Side-chain swaps in a minibinder against a DUF427 protein

A site built mostly from loops poses a mixed chemical problem: a binder has to cover exposed prolines and aromatic rings while accommodating the polar backbone and hydroxyl groups between them. Here that surface belonged to a DUF427 domain-containing protein from Actinomycetes, and the binder was a 72-residue miniprotein.

Target sequence: MTDRPVLQPTAAHPITIEPTGRRVTVRINGEVVAQTDTALTLQESTYPAVQYIPLADVVAPLTRSDTTTYCPFKGEAHYFHVAGVDDAIWTYEEAYPAVAEITGRVAFYTDKADVIVGA

Starting binder: GLTPAELFARYDRLAALLGPDWREYFHDADIVVAFMYNYGLVESPAEAAEAKRVFRRSPELMRLLRNPEPPR

Here is the predicted structure of the unmutated complex.
């Protein structure tokens, strides 16, 4: 058992989570794989914004991957395959308290899926 | 301002503080500087921003990082 370090967001490395406030539609190879009106936008440090979509709003079948990664701010990430694309989706099943709002939500790699915000 | 040598000394001290698995967490400059700030090796947001710039401009320091996909 390894004790992994945990970090809290700070002014030096901020994380904010806010309602996206617009419809988010995700397509892979032209097909809608998720659509929601209740996405959250996560903004972290210098990174591009991420849309966190409720798992229940994913309409395509998911296959659980064996891939895991670790983020000291968010915890252990698990992955899904979707629409024949490996590891296109990640999720933090038990996100750390500072970002607990993203628990039960999924996000898509934008080089593997077309994530469209707005009408 | 902060030099690459000074930043390397703080990186080295941070690695010692984190213990034997420290390399597993050092994915990019933002994460390393976040650790430095959390551990008091960088003391203000302004110093953190400078540390990130120096890190990114130094090939020697950038070669120390794990090169995985950035966490989101």
């Amino acid at each position: 058992m390894t004790d992994r370090p945990v970090l809290q967001p700070t002014a030096a490395h901020p994380i904010t989570i806010e309602p996206t406030g617009r419809r988010v539609t995700v397509r892979i190879n032209g097909e809608v794989v998720a659509q929601t009106d209740t996405a959250l936008t996560l903004q972290e440090s210098t990174y591009p914004a991420v849309q966190y979509i409720p798992l229940a709003d994913v309409v395509a079948p998911l296959t659980r991957s064996d891939t895991t990664t670790y983020c000291p701010f968010k915890g252990e990430a698990h992955y899904f395959h979707v629409a024949g694309v490996d590891d296109a989706i990640w999720t933090y099943e038990e996100a750390y308290p500072a970002v607990a709002e993203i628990t039960g939500r999924v996000a898509f790699y934008t080089d593997k899926a077309d994530v469209i915000v707005g009408a | 301002g902060l030099t690459p040598a000074e930043l390397f000394a703080r990186y080295d001290r941070l690695a010692a503080l984190l213990g034997p698995d420290w390399r597993e967490y050092f994915h990019d400059a933002d994460i390393v500087v976040a650790f430095m700030y959390n551990y008091g090796l960088v003391e203000s947001p302004a110093e953190a921003a400078e540390a990130k710039r120096v890190f990114r401009r130094s090939p020697e320091l950038m070669r120390l990082l794990r090169n995985p996909e950035p966490p989101r």

All structures were computed, and the effect of each swap was inferred from the predicted interface rather than measured. Each design was made from, and compared with, the current lead, initially the starting binder. Swaps always refer to binder residues.

The first swap, D21E, lengthened an acidic loop residue that had no steady contact with the target. The design ranked about the same and was not kept. Glutamate found no lasting partner either, which probably explained the indifference.

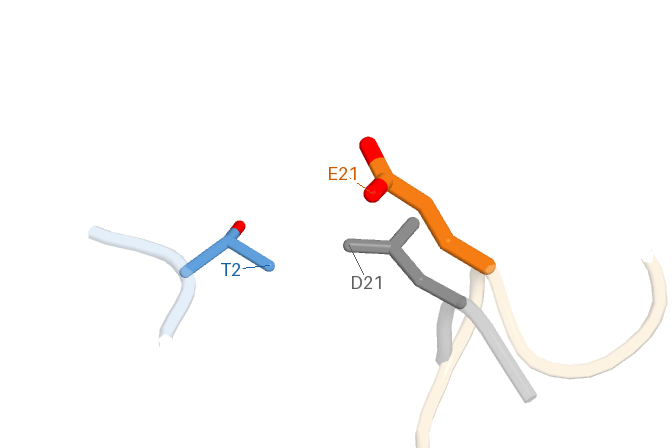
D21E near target T2, with the old side chain in gray, the new one in orange and the target in blue. In every panel, a dashed line is a polar contact in that particular model; the discussion ignores those that don't recur across predictions.

D28V/F35V changed a loop aspartate that hydrogen-bonded to and lay against target Y47, and a helix 2 phenylalanine that covered target P5, L7 and P72. The pair ranked far worse. No reliable binding arrangement emerged. Valine could supply neither the hydrogen bond nor the ring's reach, so either loss may have been responsible.

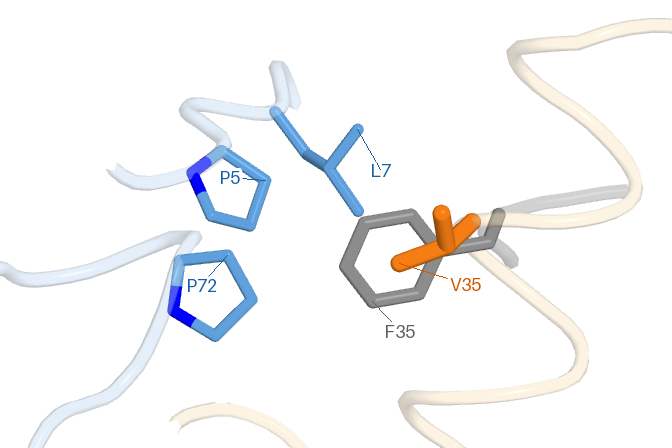
F35V with target P5, L7 and P72.

D30R reversed the charge of a helix 2 residue that hydrogen-bonded to target S45 and T46 and leaned on Y47. The ranking hardly moved, and D30 stayed. Arginine still bonded to T46 and touched Y47, suggesting that negative charge was dispensable here. Helix 3 lost contact with target A11 and A12, while binder R72 gained a salt bridge to target E44.

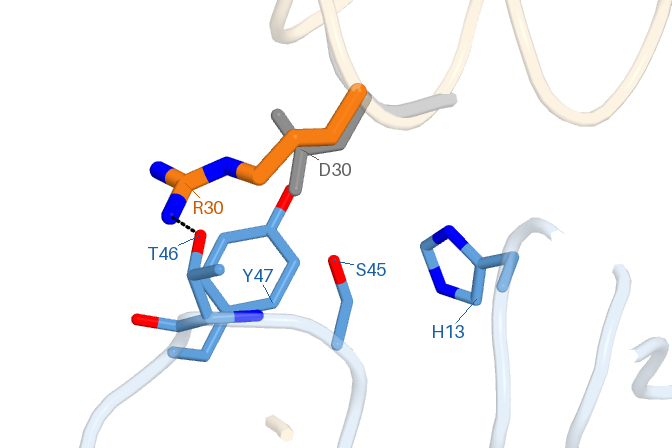
D30R with target H13, S45, T46 and Y47.

Y25K replaced a loop tyrosine resting on target P5 and Y70. This design ranked about level with the current lead and was set aside. Lysine hydrogen-bonded to the backbone of target D3, and binder F26 settled against target P5, Y70 and P72, perhaps standing in for the missing ring.

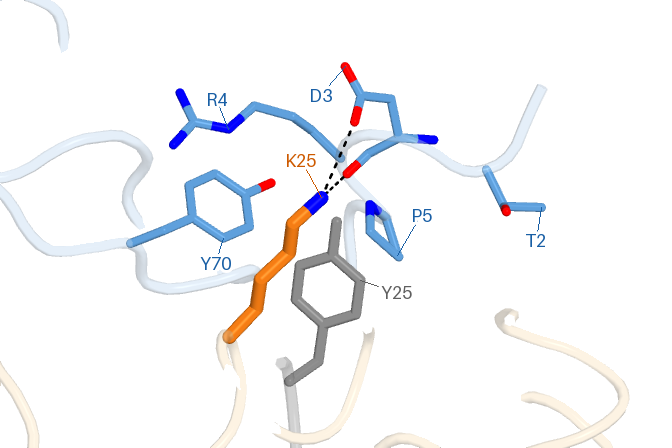
Y25K with target D3, P5 and Y70.

In helix 3, P45V replaced a proline that touched target A11. It ranked better and became the current lead. Valine touched the same alanine, and binder A48 lost contact with target A12, so the contacts did not explain the gain. A change in local helix geometry was one possibility.

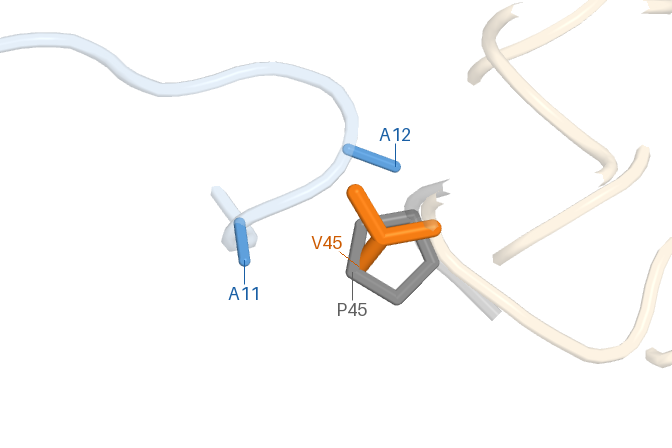
P45V with target A11 and A12.

H27W enlarged a loop histidine that only grazed target Y70. The ranking was essentially unchanged, so histidine remained. Tryptophan and binder I31 both reached target P72, and binder N38 bonded to the backbone of target Q8, but the added contacts brought no evident benefit.

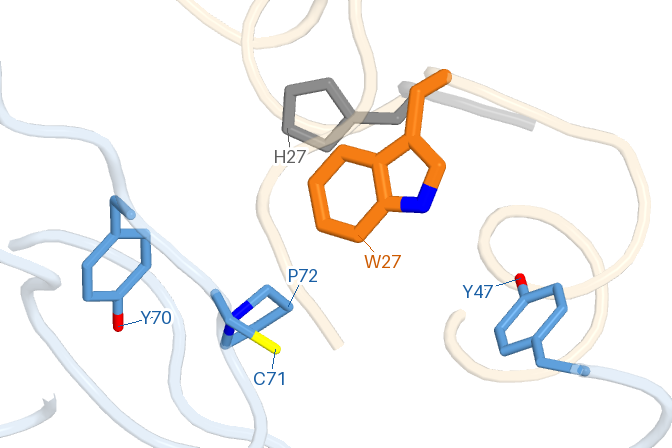
H27W with target Y47, Y70, C71 and P72.

D28Y/A34N altered the aspartate bonded to target Y47 and a helix 2 alanine tucked against target H13 and F73. The result ranked far worse. Tyrosine merely brushed target E44 and Y47, asparagine added a hydrogen bond to H13, and binder D30 lost its bonds to target S45 and T46. Losing the aspartate or crowding the alanine's niche could each have contributed.

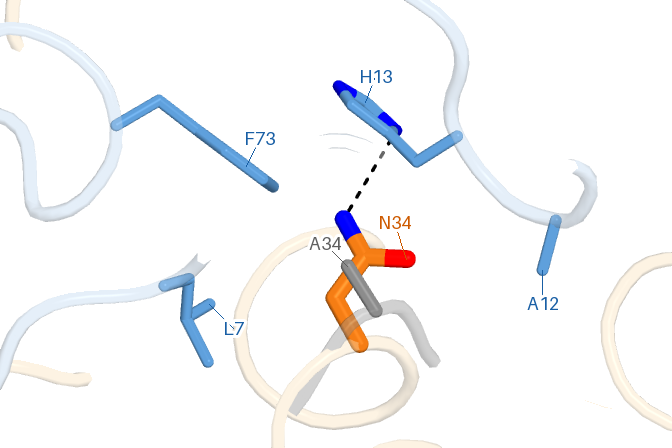
A34N with target L7, A12, H13 and F73.

K52R exchanged a helix 3 lysine that hydrogen-bonded to the backbone of target A12. It ranked much the same and was not carried forward. Arginine made the same bond, so either basic donor apparently served.

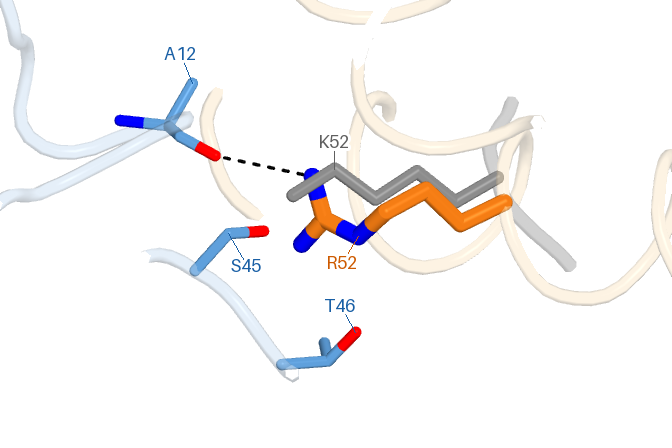
K52R with target A12, S45 and T46.

Y25M/P68N changed the tyrosine on target P5 and Y70, along with a proline in the binder's tail that had no steady target contact. Ranking better, this design became the current lead. Methionine kept the tyrosine's partners and added target P72, while binder W22 came against target R4 and P5. N68 stayed off the target. A flexible nonpolar chain may have suited the prolines, or the tail may have benefited from more freedom; the pair could not separate these.

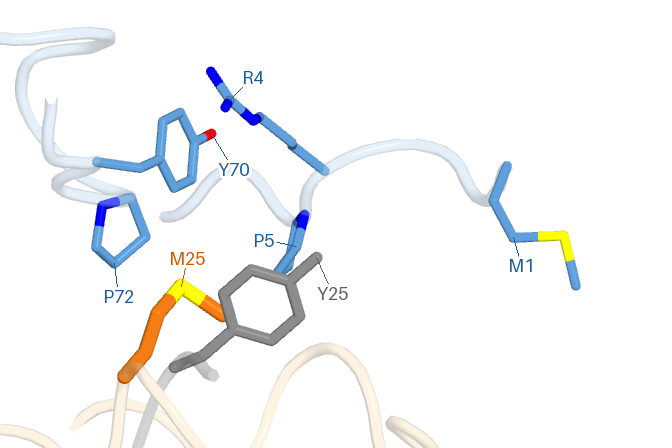
Y25M with target R4, P5, Y70 and P72.

D30N/A34S neutralized the aspartate bonded to target S45 and T46 and added a hydroxyl to the alanine facing target H13 and F73. Together they ranked far worse. Asparagine bonded to target Y47 instead, and serine bonded to H13 but left F73. Since position 30 had tolerated arginine, polarity at 34 was suspect, although arginine had kept the link to T46 that asparagine lost.

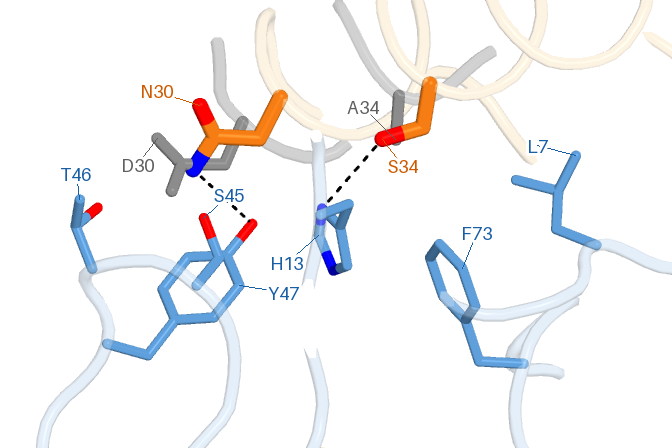
D30N/A34S with target H13, S45, T46, Y47 and F73.

Y37F/R72L removed the hydroxyl from a helix 2 tyrosine lying on target T10 and A12, and replaced the terminal arginine, which touched target Y47 and bonded through its backbone to target Y52 and K74. The design ranked worse. Those contacts all survived and leucine added target V50, but binder W22 left target R4 and P5. The local contacts did not show which swap was costly.

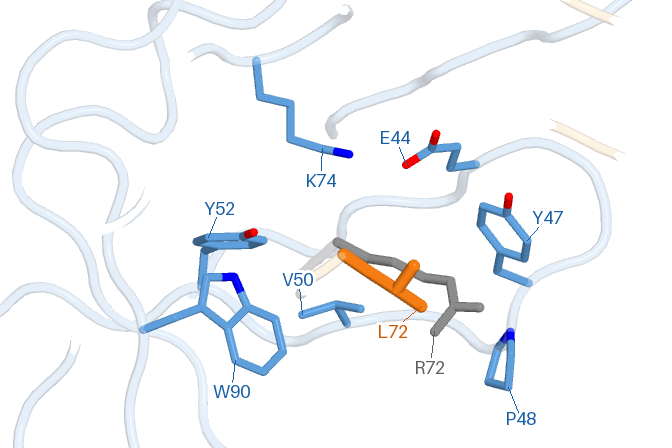
R72L with target Y47, V50, Y52 and K74.

H27W was tried again, now alongside M25 and N68, where the histidine had no steady target contact. This time it ranked far worse. Tryptophan again met target P72, while binder L18 lost target P5 and binder P70 moved onto target Y70 and C71. Because the same swap had been harmless earlier, its cost probably depended on the surrounding loop and tail.

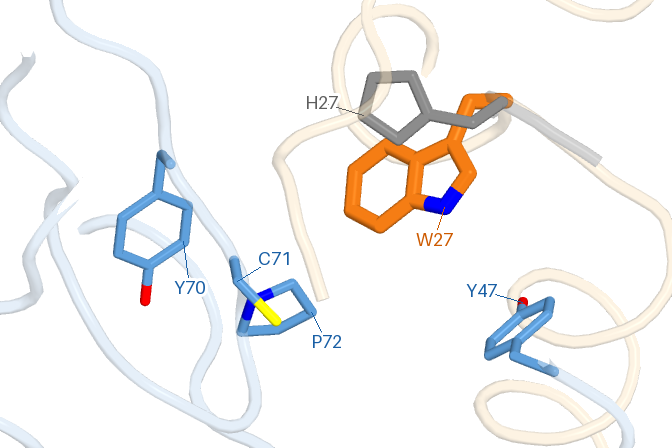
H27W with target Y47, Y70, C71 and P72.

Y37R put a charged chain in place of the ring on target T10 and A12. The swap ranked far worse. Arginine held A12 but not T10, and binder L18 came away from target P5. A flat ring probably covered these small residues better, though the earlier phenylalanine design left open whether the hydroxyl also mattered.

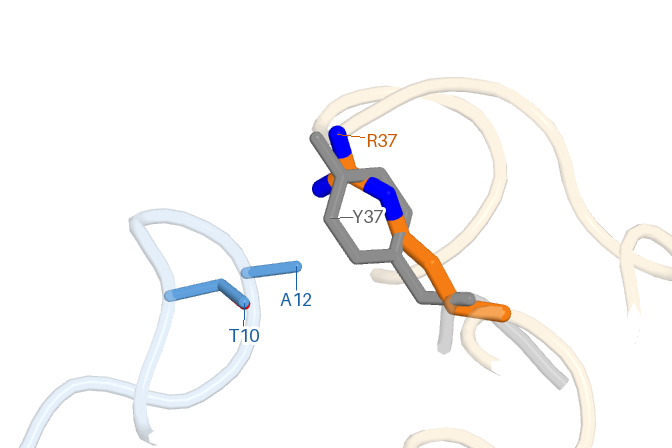
Y37R with target T10 and A12.

D21T/D28S replaced two loop aspartates, one skimming target M1 and T2 and the other bonded to target Y47. It ranked far worse than the current lead. Neither new residue held a steady contact, binder D30 lost its bonds to target T46, and binder M25 left target P72. D28S seemed the likelier cause, given the peripheral role of position 21, but it was not isolated.

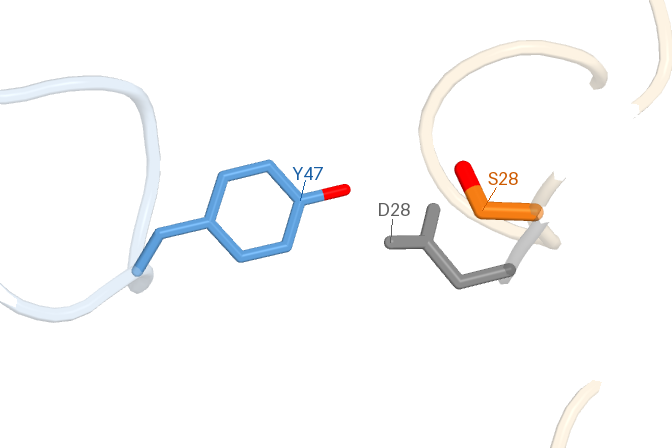
D28S with target Y47.

M25Y/I31M restored tyrosine where methionine had touched target P5, Y70 and P72, and replaced a helix 2 isoleucine lying against target F73. The combination ranked better and took over as the current lead. Tyrosine covered P5 and Y70, while M31 spanned P72 and F73. In the tail, binder P71 gained target Y70 and R72 gained target V50, although binder W22 withdrew from the target. The longer, unbranched chain at 31 may have complemented tyrosine by taking over P72.

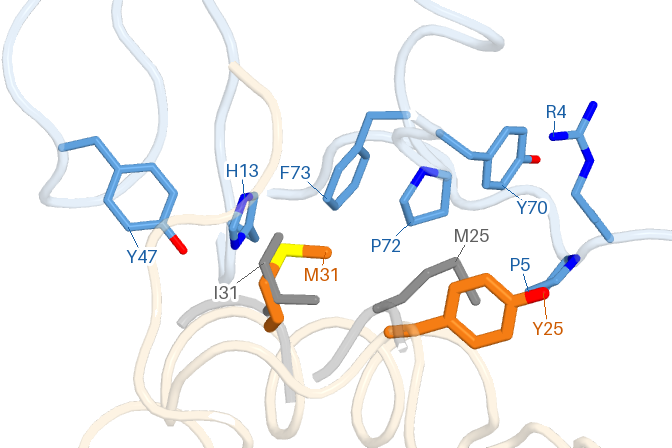
M25Y/I31M with target P5, Y70, P72 and F73.

F35M exchanged the helix 2 ring on target P5, L7 and P72 for a flexible nonpolar chain. It ranked worse, and phenylalanine was retained. Methionine reached only L7, and binder N38 lost its bond to the backbone of target Q8. Bridging the prolines appeared to need the ring's breadth, consistent with the earlier valine design.

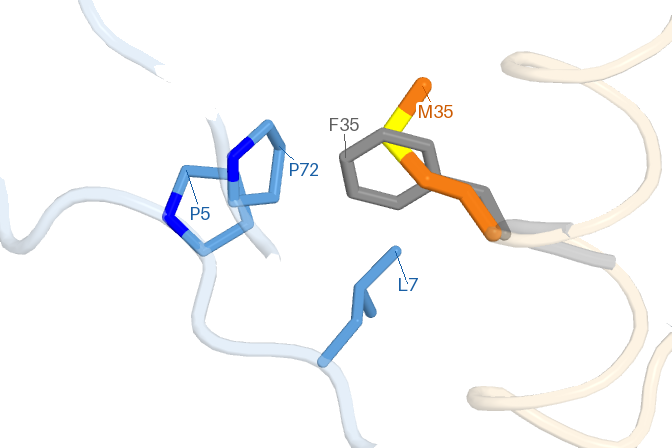
F35M with target P5, L7 and P72.

The best design overall came from the M25Y/I31M step and differed from the start by I31M/P45V/P68N. It ranked far better than the starting binder, with a confidently predicted interface.

Final binder: GLTPAELFARYDRLAALLGPDWREYFHDADMVVAFMYNYGLVESVAEAAEAKRVFRRSPELMRLLRNNEPPR

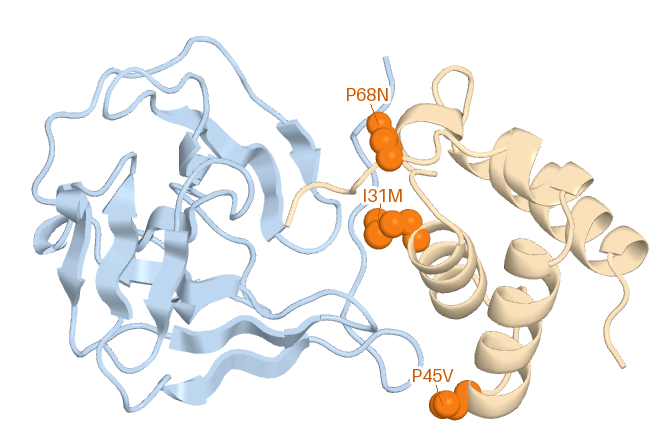
The final complex, with the target in pale blue, the binder in pale orange and side chains that differ from the start as orange spheres.

For this target, the predictions favored a nonpolar face on binder helix 2: a broad ring at 35 over target P5, L7 and P72, tyrosine at 37 over target T10 and A12, and methionine at 31 across target P72 and F73, paired with tyrosine at loop position 25. Alanine at 34 and aspartate at 28, the latter bonded to target Y47, also appeared preferred, though both were changed only in pairs. Valine was favored over proline at 45.

Around that core, the binder's hydrogen-bonding positions allowed more choice, with aspartate or arginine at 30 reaching target T46 and lysine or arginine at 52 reaching the backbone of target A12. The backbone of binder R72 tied the tail to target Y52 and K74. The predictions argued against removing the rings at 35 and 37 and, less conclusively, against replacing D28, making 34 larger or polar, or placing tryptophan at 27.